Target, transcription elongation factor GreA from Oscillibacter sp.: MIKTARVITGKSKSGEIGLFDTVEVYFEEDGETQKIQIVTTLRQDAMKGFISKESPVGKALMGHRAGDRVCVEVNPGYSYYVKILAIEKGEDDESLPISTF

Starting antibody Fv: VH: DVQLQESGPSLVKPSQTLSLTCSVTGDSITYGPLSWIRKFPGNRLEYMGYVNSSGRAVYNPSLKSRISITRDTSKNQYYLDLNSVTTEDTATYYCANTLRGYWGQGTLVTVSA VL: DIVLTQSPATLSVTPGNSVSLSCRASQSVSRSLHWYQQKSHESPRLLIKFRSESQSGIPSRFSGSGSGTDFTLSINSVETEDFGMYFCQQDIGIPRTFGGGTKLEIK

Predicted starting complex, target first:
């Protein structure tokens, strides 16, 4: 019998941005809001709003709360600020291997 | 000390293009968008649109193809063009970087035959 | 369009008393709700941004609060220079919109 892999909830602390969370972000330099989901690098797709937790934006957002103003450092000499408007807690939609075999 | 100042005609005839300039002096306002906002008689404010740091403009859909917001970063100036005006476009026009708290003094534009 | 409904339309107050001005959004604007003051013959003045963040140089008697659809601007101990129009504004939807305003006047 082949077991279906279980969904593993990658839960961040309550109120803090973590992996798989969807974040509504105000980009101060553009004056615009985007909704992005923090994902692993293997799942990133910037055109669909899937942003790696290892990207400059992803690194800057991790662990912050709604209402925070966060500096995103892209490289020496260029950084910009974003405002975190809202956080939707997420979980990994893909099953993880079941270890009971 | 950033200062914004609107300039342009105070009287425009119907069907003409309203053209305004926003001049920025003092420190640069490259951090955040430059917006055009108008106040109609009766205290109603309308957000007309803005141009962001990369030069991309976003417009109020109600103004559709009549509006153009552009900039010249070498002159530190921003421009509003509103085509085919009618008397309903009579308002005080402001340029602003709203979330940094910088507003021009406003310029009253009357559209009249 | 996201409609912002401000109430009351006019608020009469004796200096020294405290007041609350309401702004209700037709749909959630998250924290993207800002408050402006406009006195006669002046440009709008940013008071509060992102619901509750006070702009630099704004007196501490001004404060903002609320949720994604219901927002309040509070003025503790109103001073004579506070009389004028107050507007809320959202910038999450397209178009960005203003409320109809509340006039604060002396009682």
């Amino acid at each position: 019998m082949i077991k279906t892999a279980r969904v593993i909830t990658g839960k961040s602390k309550s109120g803090e941005i973590g992996l798989f969370d969807t974040v509504e972000v105000y980009f101060e330099e553009d004056g615009e809001t985007q909704k992005i989901q923090i994902v692993t690098t293997l799942r990133q797709d910037a055109m669909k709003g899937f942003i790696s937790k290892e990207s400059p934006v992803g690194k800057a957002l991790m662990g912050h709360r709604a209402g925070d103003r966060v500096c995103v450092e892209v490289n020496p000499g260029y950084s910009y600020y974003v405002k975190i408007l809202a956080i939707e807690k997420g979980e990994d939609d893909e099953s993880l291997p079941i270890s009971t075999f | 000390d950033v200062q914004l100042q609107e300039s342009g005609p105070s009287l425009v005839k119907p069907s003409q293009t309203l053209s305004l300039t926003c001049s920025v002096t003092g420190d640069s306002i490259t951090y955040g968008p430059l917006s055009w906002i108008r106040k109609f008689p009766g205290n109603r404010l309308e957000y007309m649109g803005y141009v962001n740091s990369s030069g991309r403009a976003v417009y109020n859909p109600s103004l559709k193809s009549r509006i153009s917001i552009t900039r010249d970063t070498s002159k530190n100036q921003y421009y509003l063009d509103l085509n085919s005006v009618t008397t309903e476009d009579t308002a005080t026009y402001y340029c602003a970087n709203t979330l940094r708290g910088y507003w021009g003094q406003g310029t009253l534009v009357t559209v009249s035959a | 369009d996201i409609v912002l409904t401000q109430s009351p339309a006019t608020l009469s107050v004796t200096p020294g008393n405290s007041v609350s001005l309401s702004c209700r959004a037709s749909q959630s604007v998250s924290r993207s709700l800002h408050w402006y003051q406009q006195k006669s013959h002046e440009s709008p003045r940013l008071l509060i941004k992102f619901r509750s963040e006070s702009q630099s140089g704004i007196p501490s008697r001004f404060s903002g609060s609320g949720s994604g659809t219901d927002f309040t601007l509070s003025i503790n101990s109103v001073e004579t220079e506070d009389f004028g129009m107050y507007f809320c504004q959202q910038d999450i939807g397209i178009p960005r919109t203003f409320g109809g305003g509340t006039k604060l006047e002396i009682k």

The site spans target strands bearing Tyr26, Gly31 to Thr33 and Tyr81 to Leu85, plus an acidic loop at Glu28 to Asp30. Antibody residues are marked HC (heavy chain) or LC (light chain) and numbered sequentially along each chain; unmarked residues are the target's. All structures and binding effects here come from computation, not measurement.

## Step 1

LC Arg31 only grazes Leu85. What does LC R31F do to the interaction?

Prediction: It loosens it greatly. No reliable pose emerges, perhaps because a rigid aromatic ring fits poorly where a flexible polar side chain sat.

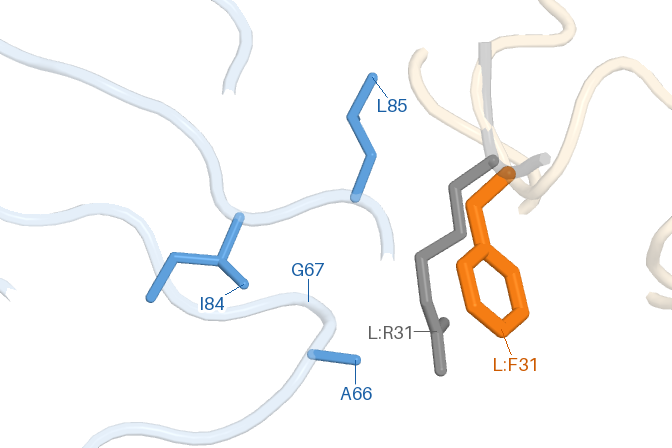
LC R31F laid onto the earlier pose near Ala66, Gly67 and Leu85, with the old side chain gray, the new orange and target residues blue. Each close-up shows one of several predicted models, with close polar atoms joined by dashes; the text goes by what most predictions agree on, which may be fewer bonds.

## Step 2

LC Ile92 rests against Thr33. Would LC I92Y disrupt binding?

Prediction: No, it enhances binding, and joins the working design. LC Tyr92 hydrogen-bonds to Glu24 and lies against Glu24, Thr33 and Leu85, while LC Arg31 gains a hydrogen bond to the Leu85 backbone. A broad ring with a hydroxyl tip seems to suit this mixed nonpolar and acidic patch.

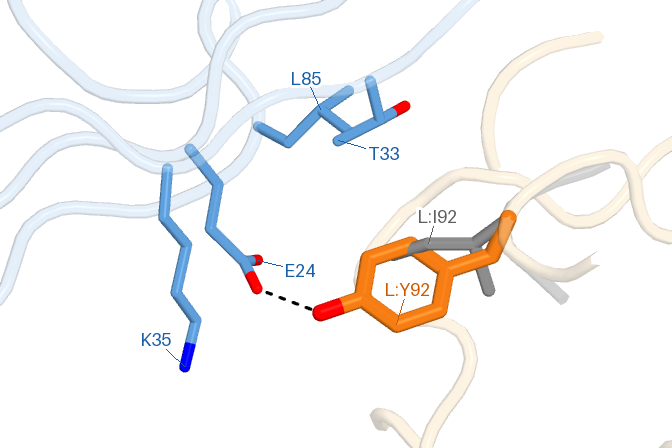
LC I92Y with Glu24, Thr33 and Leu85.

## Step 3

LC Arg31 now contacts Ala66, Gly67 and Leu85; LC Phe50 covers Tyr26, Lys83 and Leu85. Do LC R31M and LC F50D together improve recognition?

Prediction: No, recognition worsens sharply, leaving no dependable pose. Methionine lacks arginine's hydrogen-bond donors, and aspartate puts charge on a largely nonpolar surface. Either could be responsible.

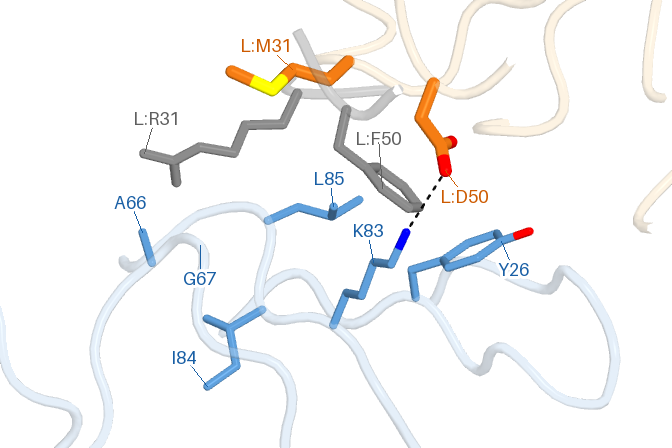
LC R31M and LC F50D near Tyr26, Lys83 and Leu85.

## Step 4

LC Ser32 brushes Thr33 and Leu85, and LC Glu53 forms a salt bridge with Lys83. What would you expect LC S32A plus LC E53D to do to binding strength?

Prediction: Probably strengthen it, so both are kept. LC Asp53 retains the bridge and LC Ala32 just reaches Leu85. LC Asp91 gains packing and a hydrogen bond with Tyr26, as HC Leu99 shifts from Tyr26 to Glu28. The smaller side chains may let the chains settle closer, though neither is tested alone.

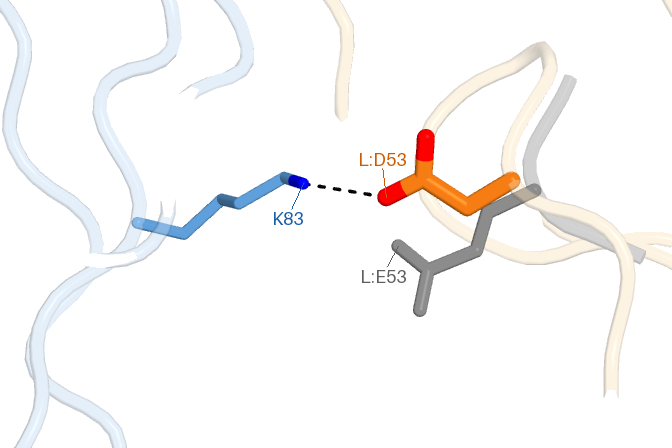
LC E53D with Lys83.

## Step 5

HC Leu99 leans on Glu28, and LC Arg31 holds the Leu85 backbone. Would a variant with HC L99K and LC R31F beat the working design?

Prediction: Probably not; it falls far short, without a credible pose. LC R31F already does this alone in step 1, so little can be learned about the lysine.

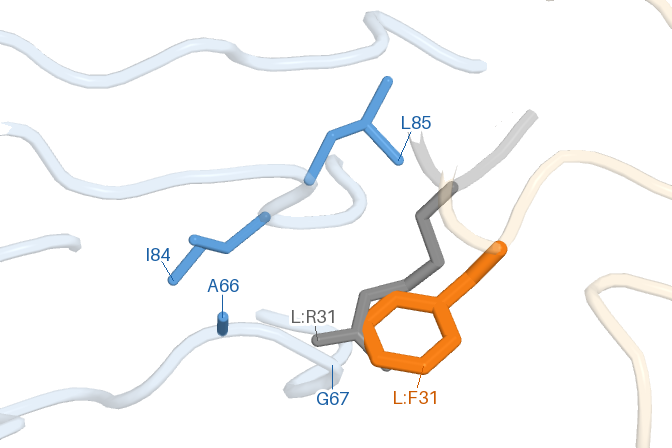
LC R31F near Ala66, Gly67 and Leu85.

## Step 6

HC Asn52 sits against Asp30. Say what HC N52K does to the interaction.

Prediction: Nothing notable; the working design stays. The lysine keeps that contact and forms a salt bridge with Glu32, but HC Arg56 loses its own bridge there and HC Ser53 loses contacts with Glu29. Gains and losses appear to cancel.

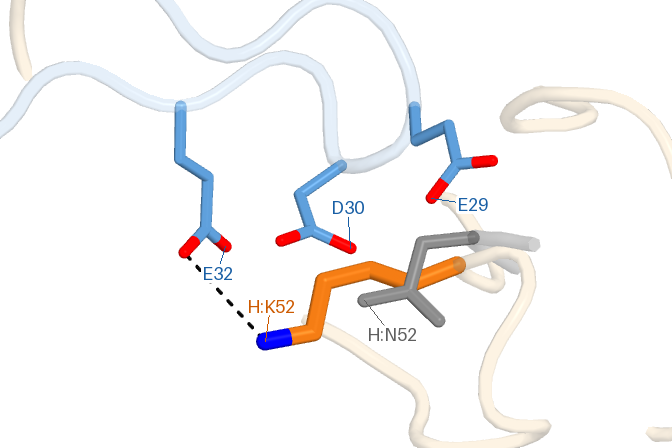
HC N52K with Glu29, Asp30 and Glu32.

## Step 7

HC Ser53 packs against Glu29 and hydrogen-bonds to its backbone through both side chain and main chain. Would HC S53A disrupt binding?

Prediction: No, binding looks undisturbed, though the substitution is not adopted. Alanine keeps the packing and main-chain bond, suggesting that the hydroxyl adds little.

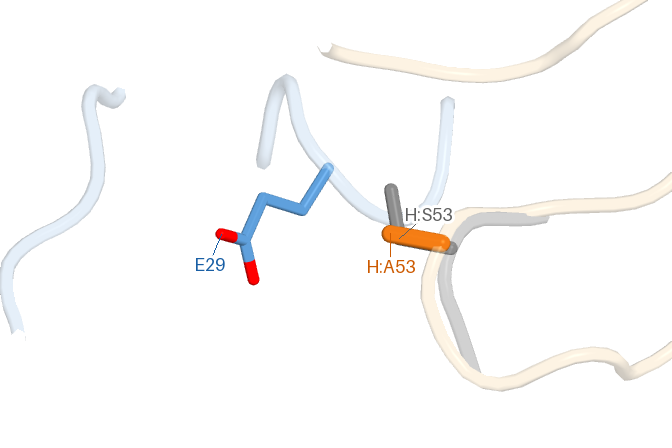
HC S53A with Glu29.

## Step 8

HC Pro33 lies against Asp30 and Gly31, and LC Arg31 against Ala66, Gly67 and Leu85. Do HC P33A and LC R31A together improve recognition?

Prediction: No, recognition is much worse. The alanines merely skim Glu29 and Leu85, respectively, and neighbors lose contacts with those same residues. Both chains seem to lose their grip, but the blame cannot be divided.

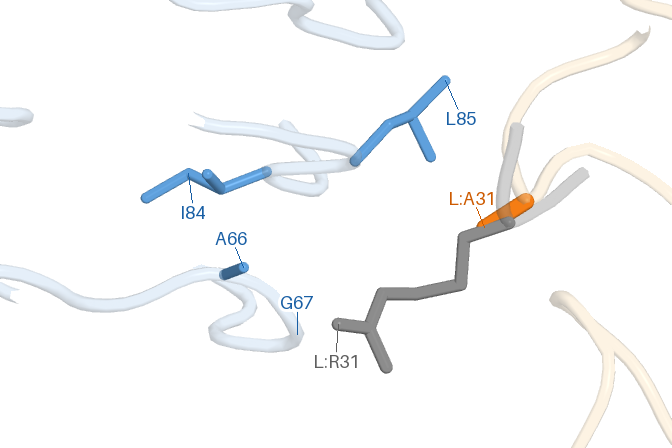
LC R31A near Ala66, Gly67 and Leu85.

## Step 9

HC Tyr50 hydrogen-bonds to Glu32, and LC Arg31 to the Leu85 backbone. How would you expect HC Y50F with LC R31K to affect binding strength?

Prediction: Probably weaken it. Both bonds vanish, LC Tyr92 slips off Leu85, and HC Leu99 regains Tyr26. Phenylalanine has no hydroxyl for Glu32, and lysine keeps the charge but hardly reaches Ala66 or Leu85. Either lost bond may matter.

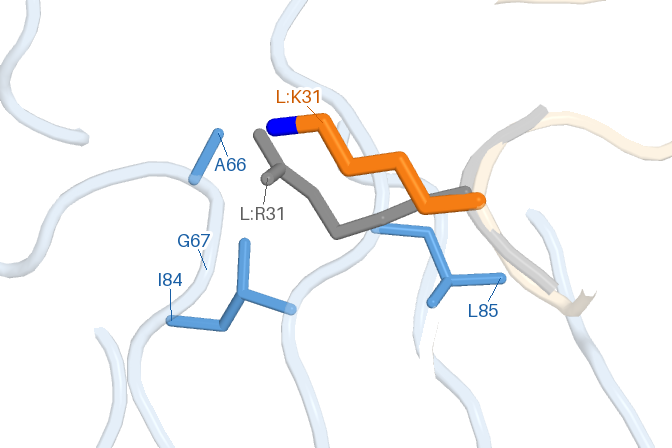
LC R31K near Ala66, Gly67 and Leu85.

## Step 10

HC Gly32 makes glancing contact with Glu28 and Glu29. If built, would HC G32K outdo the working design?

Prediction: Probably not; it trails by a wide margin. Despite the nearby acids, lysine finds no lasting partner. Some contacts form elsewhere, but HC Tyr31 loses Glu29 and HC Pro33 loses Gly31. The loop may depend on glycine's small size or backbone freedom.

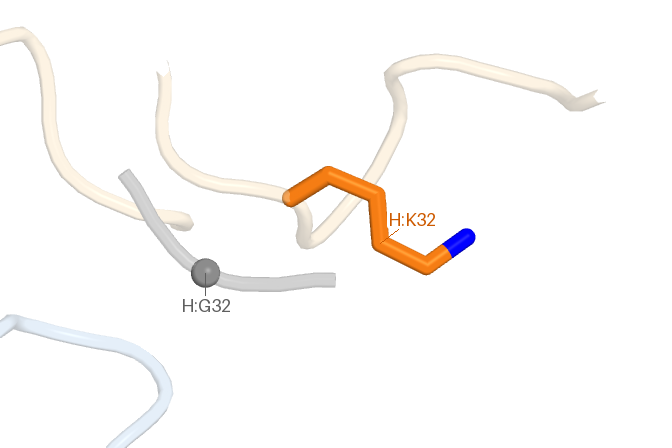
HC G32K, with the old binder laid onto the new pose and no target residue close enough to draw.

## Step 11

HC Asn52 still rests on Asp30. What does HC N52T do to the interaction?

Prediction: The interaction holds, and the working design is unchanged. Threonine touches Asp30 too, so this contact seems undemanding about which polar side chain supplies it.

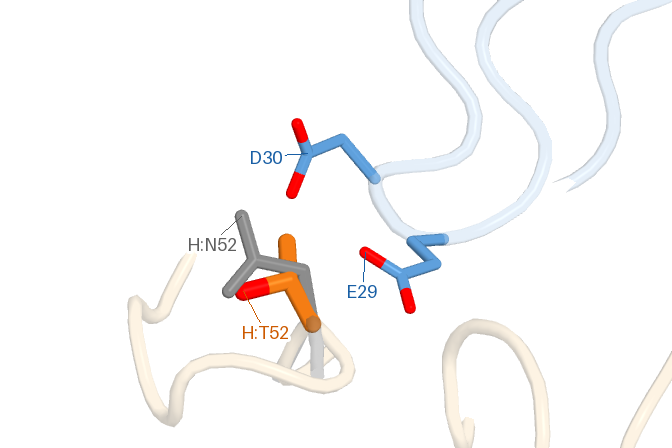
HC N52T with Glu29 and Asp30.

## Step 12

LC Arg96 donates a hydrogen bond to the Gly31 backbone. Would LC R96K disrupt binding?

Prediction: No, it enhances binding and is carried forward. Lysine makes the same bond, so the contacts do not explain the gain; its slimmer tip may simply fit better.

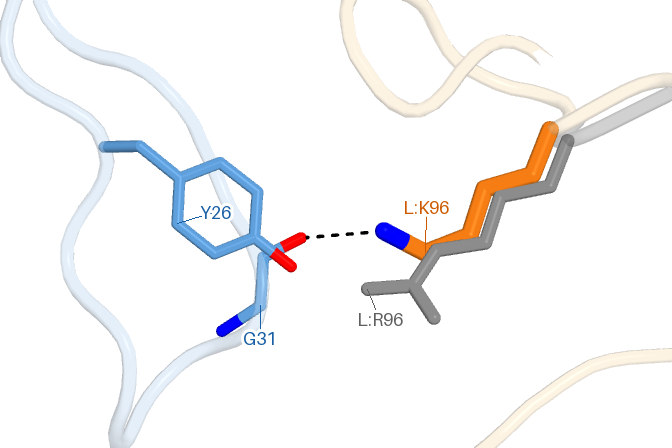
LC R96K with Tyr26 and Gly31.

## Step 13

HC Asn52 contacts Asp30, while HC Ala57 has no regular target partner. Do HC N52K and HC A57P improve recognition?

Prediction: No; recognition is about the same, and neither is kept. Lysine again bridges to Glu32, and proline makes no consistent contact. HC Tyr50 gains backbone bonds to Asp30 and Gly31, but HC Tyr31 lets go of Glu28 and Glu29, apparently an even trade.

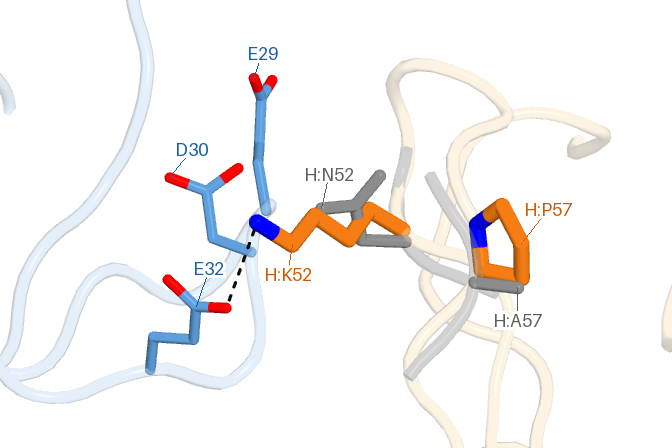
HC N52K and HC A57P, with Glu29, Asp30 and Glu32.

## Step 14

LC Arg31 packs against Ala66, Gly67 and Leu85 and bonds to the Leu85 backbone. What would you expect LC R31S to do to binding strength?

Prediction: Probably nothing, so arginine stays. Serine gives up the packing yet keeps the backbone bond, while HC Tyr31 loses its bond to Glu28. A well-placed donor here seems to matter more than length or charge.

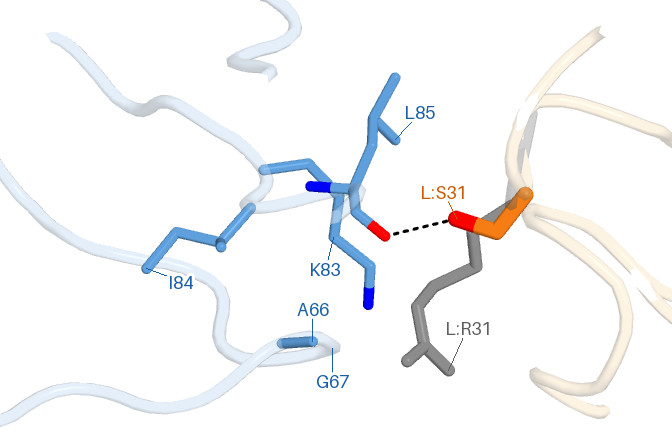
LC R31S near Ala66, Gly67 and Leu85.

## Step 15

HC Ser53 bonds to the Glu29 backbone, and HC Arg100 has no persistent target contact. Would HC S53A with HC R100K beat the working design?

Prediction: Probably not; they are about even, and neither is adopted. Alanine preserves the main-chain bond, and lysine stays unengaged. New contacts from HC Pro33 and HC Tyr50 to Glu29 through Gly31 seem to offset HC Tyr31's loss of Glu28 and Glu29.

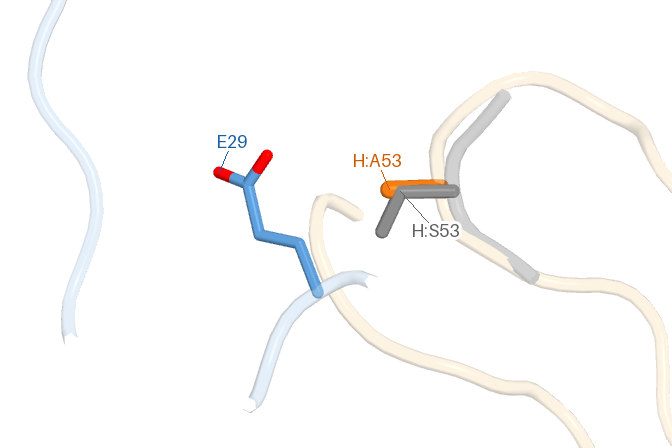
HC S53A with Glu29.

## The resulting design

The best design carries LC S32A, E53D, I92Y and R96K. It is predicted to bind far better than the start, with a confidently modelled interface.

Final sequence: VH: DVQLQESGPSLVKPSQTLSLTCSVTGDSITYGPLSWIRKFPGNRLEYMGYVNSSGRAVYNPSLKSRISITRDTSKNQYYLDLNSVTTEDTATYYCANTLRGYWGQGTLVTVSA VL: DIVLTQSPATLSVTPGNSVSLSCRASQSVSRALHWYQQKSHESPRLLIKFRSDSQSGIPSRFSGSGSGTDFTLSINSVETEDFGMYFCQQDYGIPKTFGGGTKLEIK

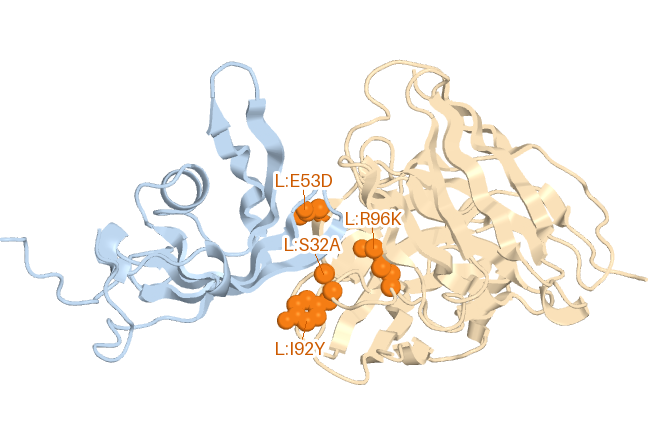
The whole final complex, target pale blue and binder pale orange, with side chains that differ from the start as orange spheres.

## What this target wants

On the strands, the predictions favor aromatic cover with well-placed polar groups: LC Tyr92 across Glu24, Thr33 and Leu85, LC Phe50 over Tyr26 and Leu85, and LC Asp91 bonded to Tyr26. They also favor LC Asp53, opposite Lys83, together with LC Ala32. The target's backbone takes hydrogen bonds from arginine or serine at LC 31, and preferably lysine at LC 96.

Around the acidic loop, the favored design keeps HC Tyr31, HC Gly32 and HC Pro33, with HC Tyr50 and HC Arg56 engaging Glu32. HC 52 and 53 tolerate the substitutions tried, but added positive charge near this loop brings no predicted gain.

The predictions argue most directly against phenylalanine at LC 31 and lysine at HC 32. Replacing LC Phe50, HC Pro33, HC Tyr50 or HC Leu99 looks risky but remains unresolved, because each is only tested alongside a substitution at LC 31.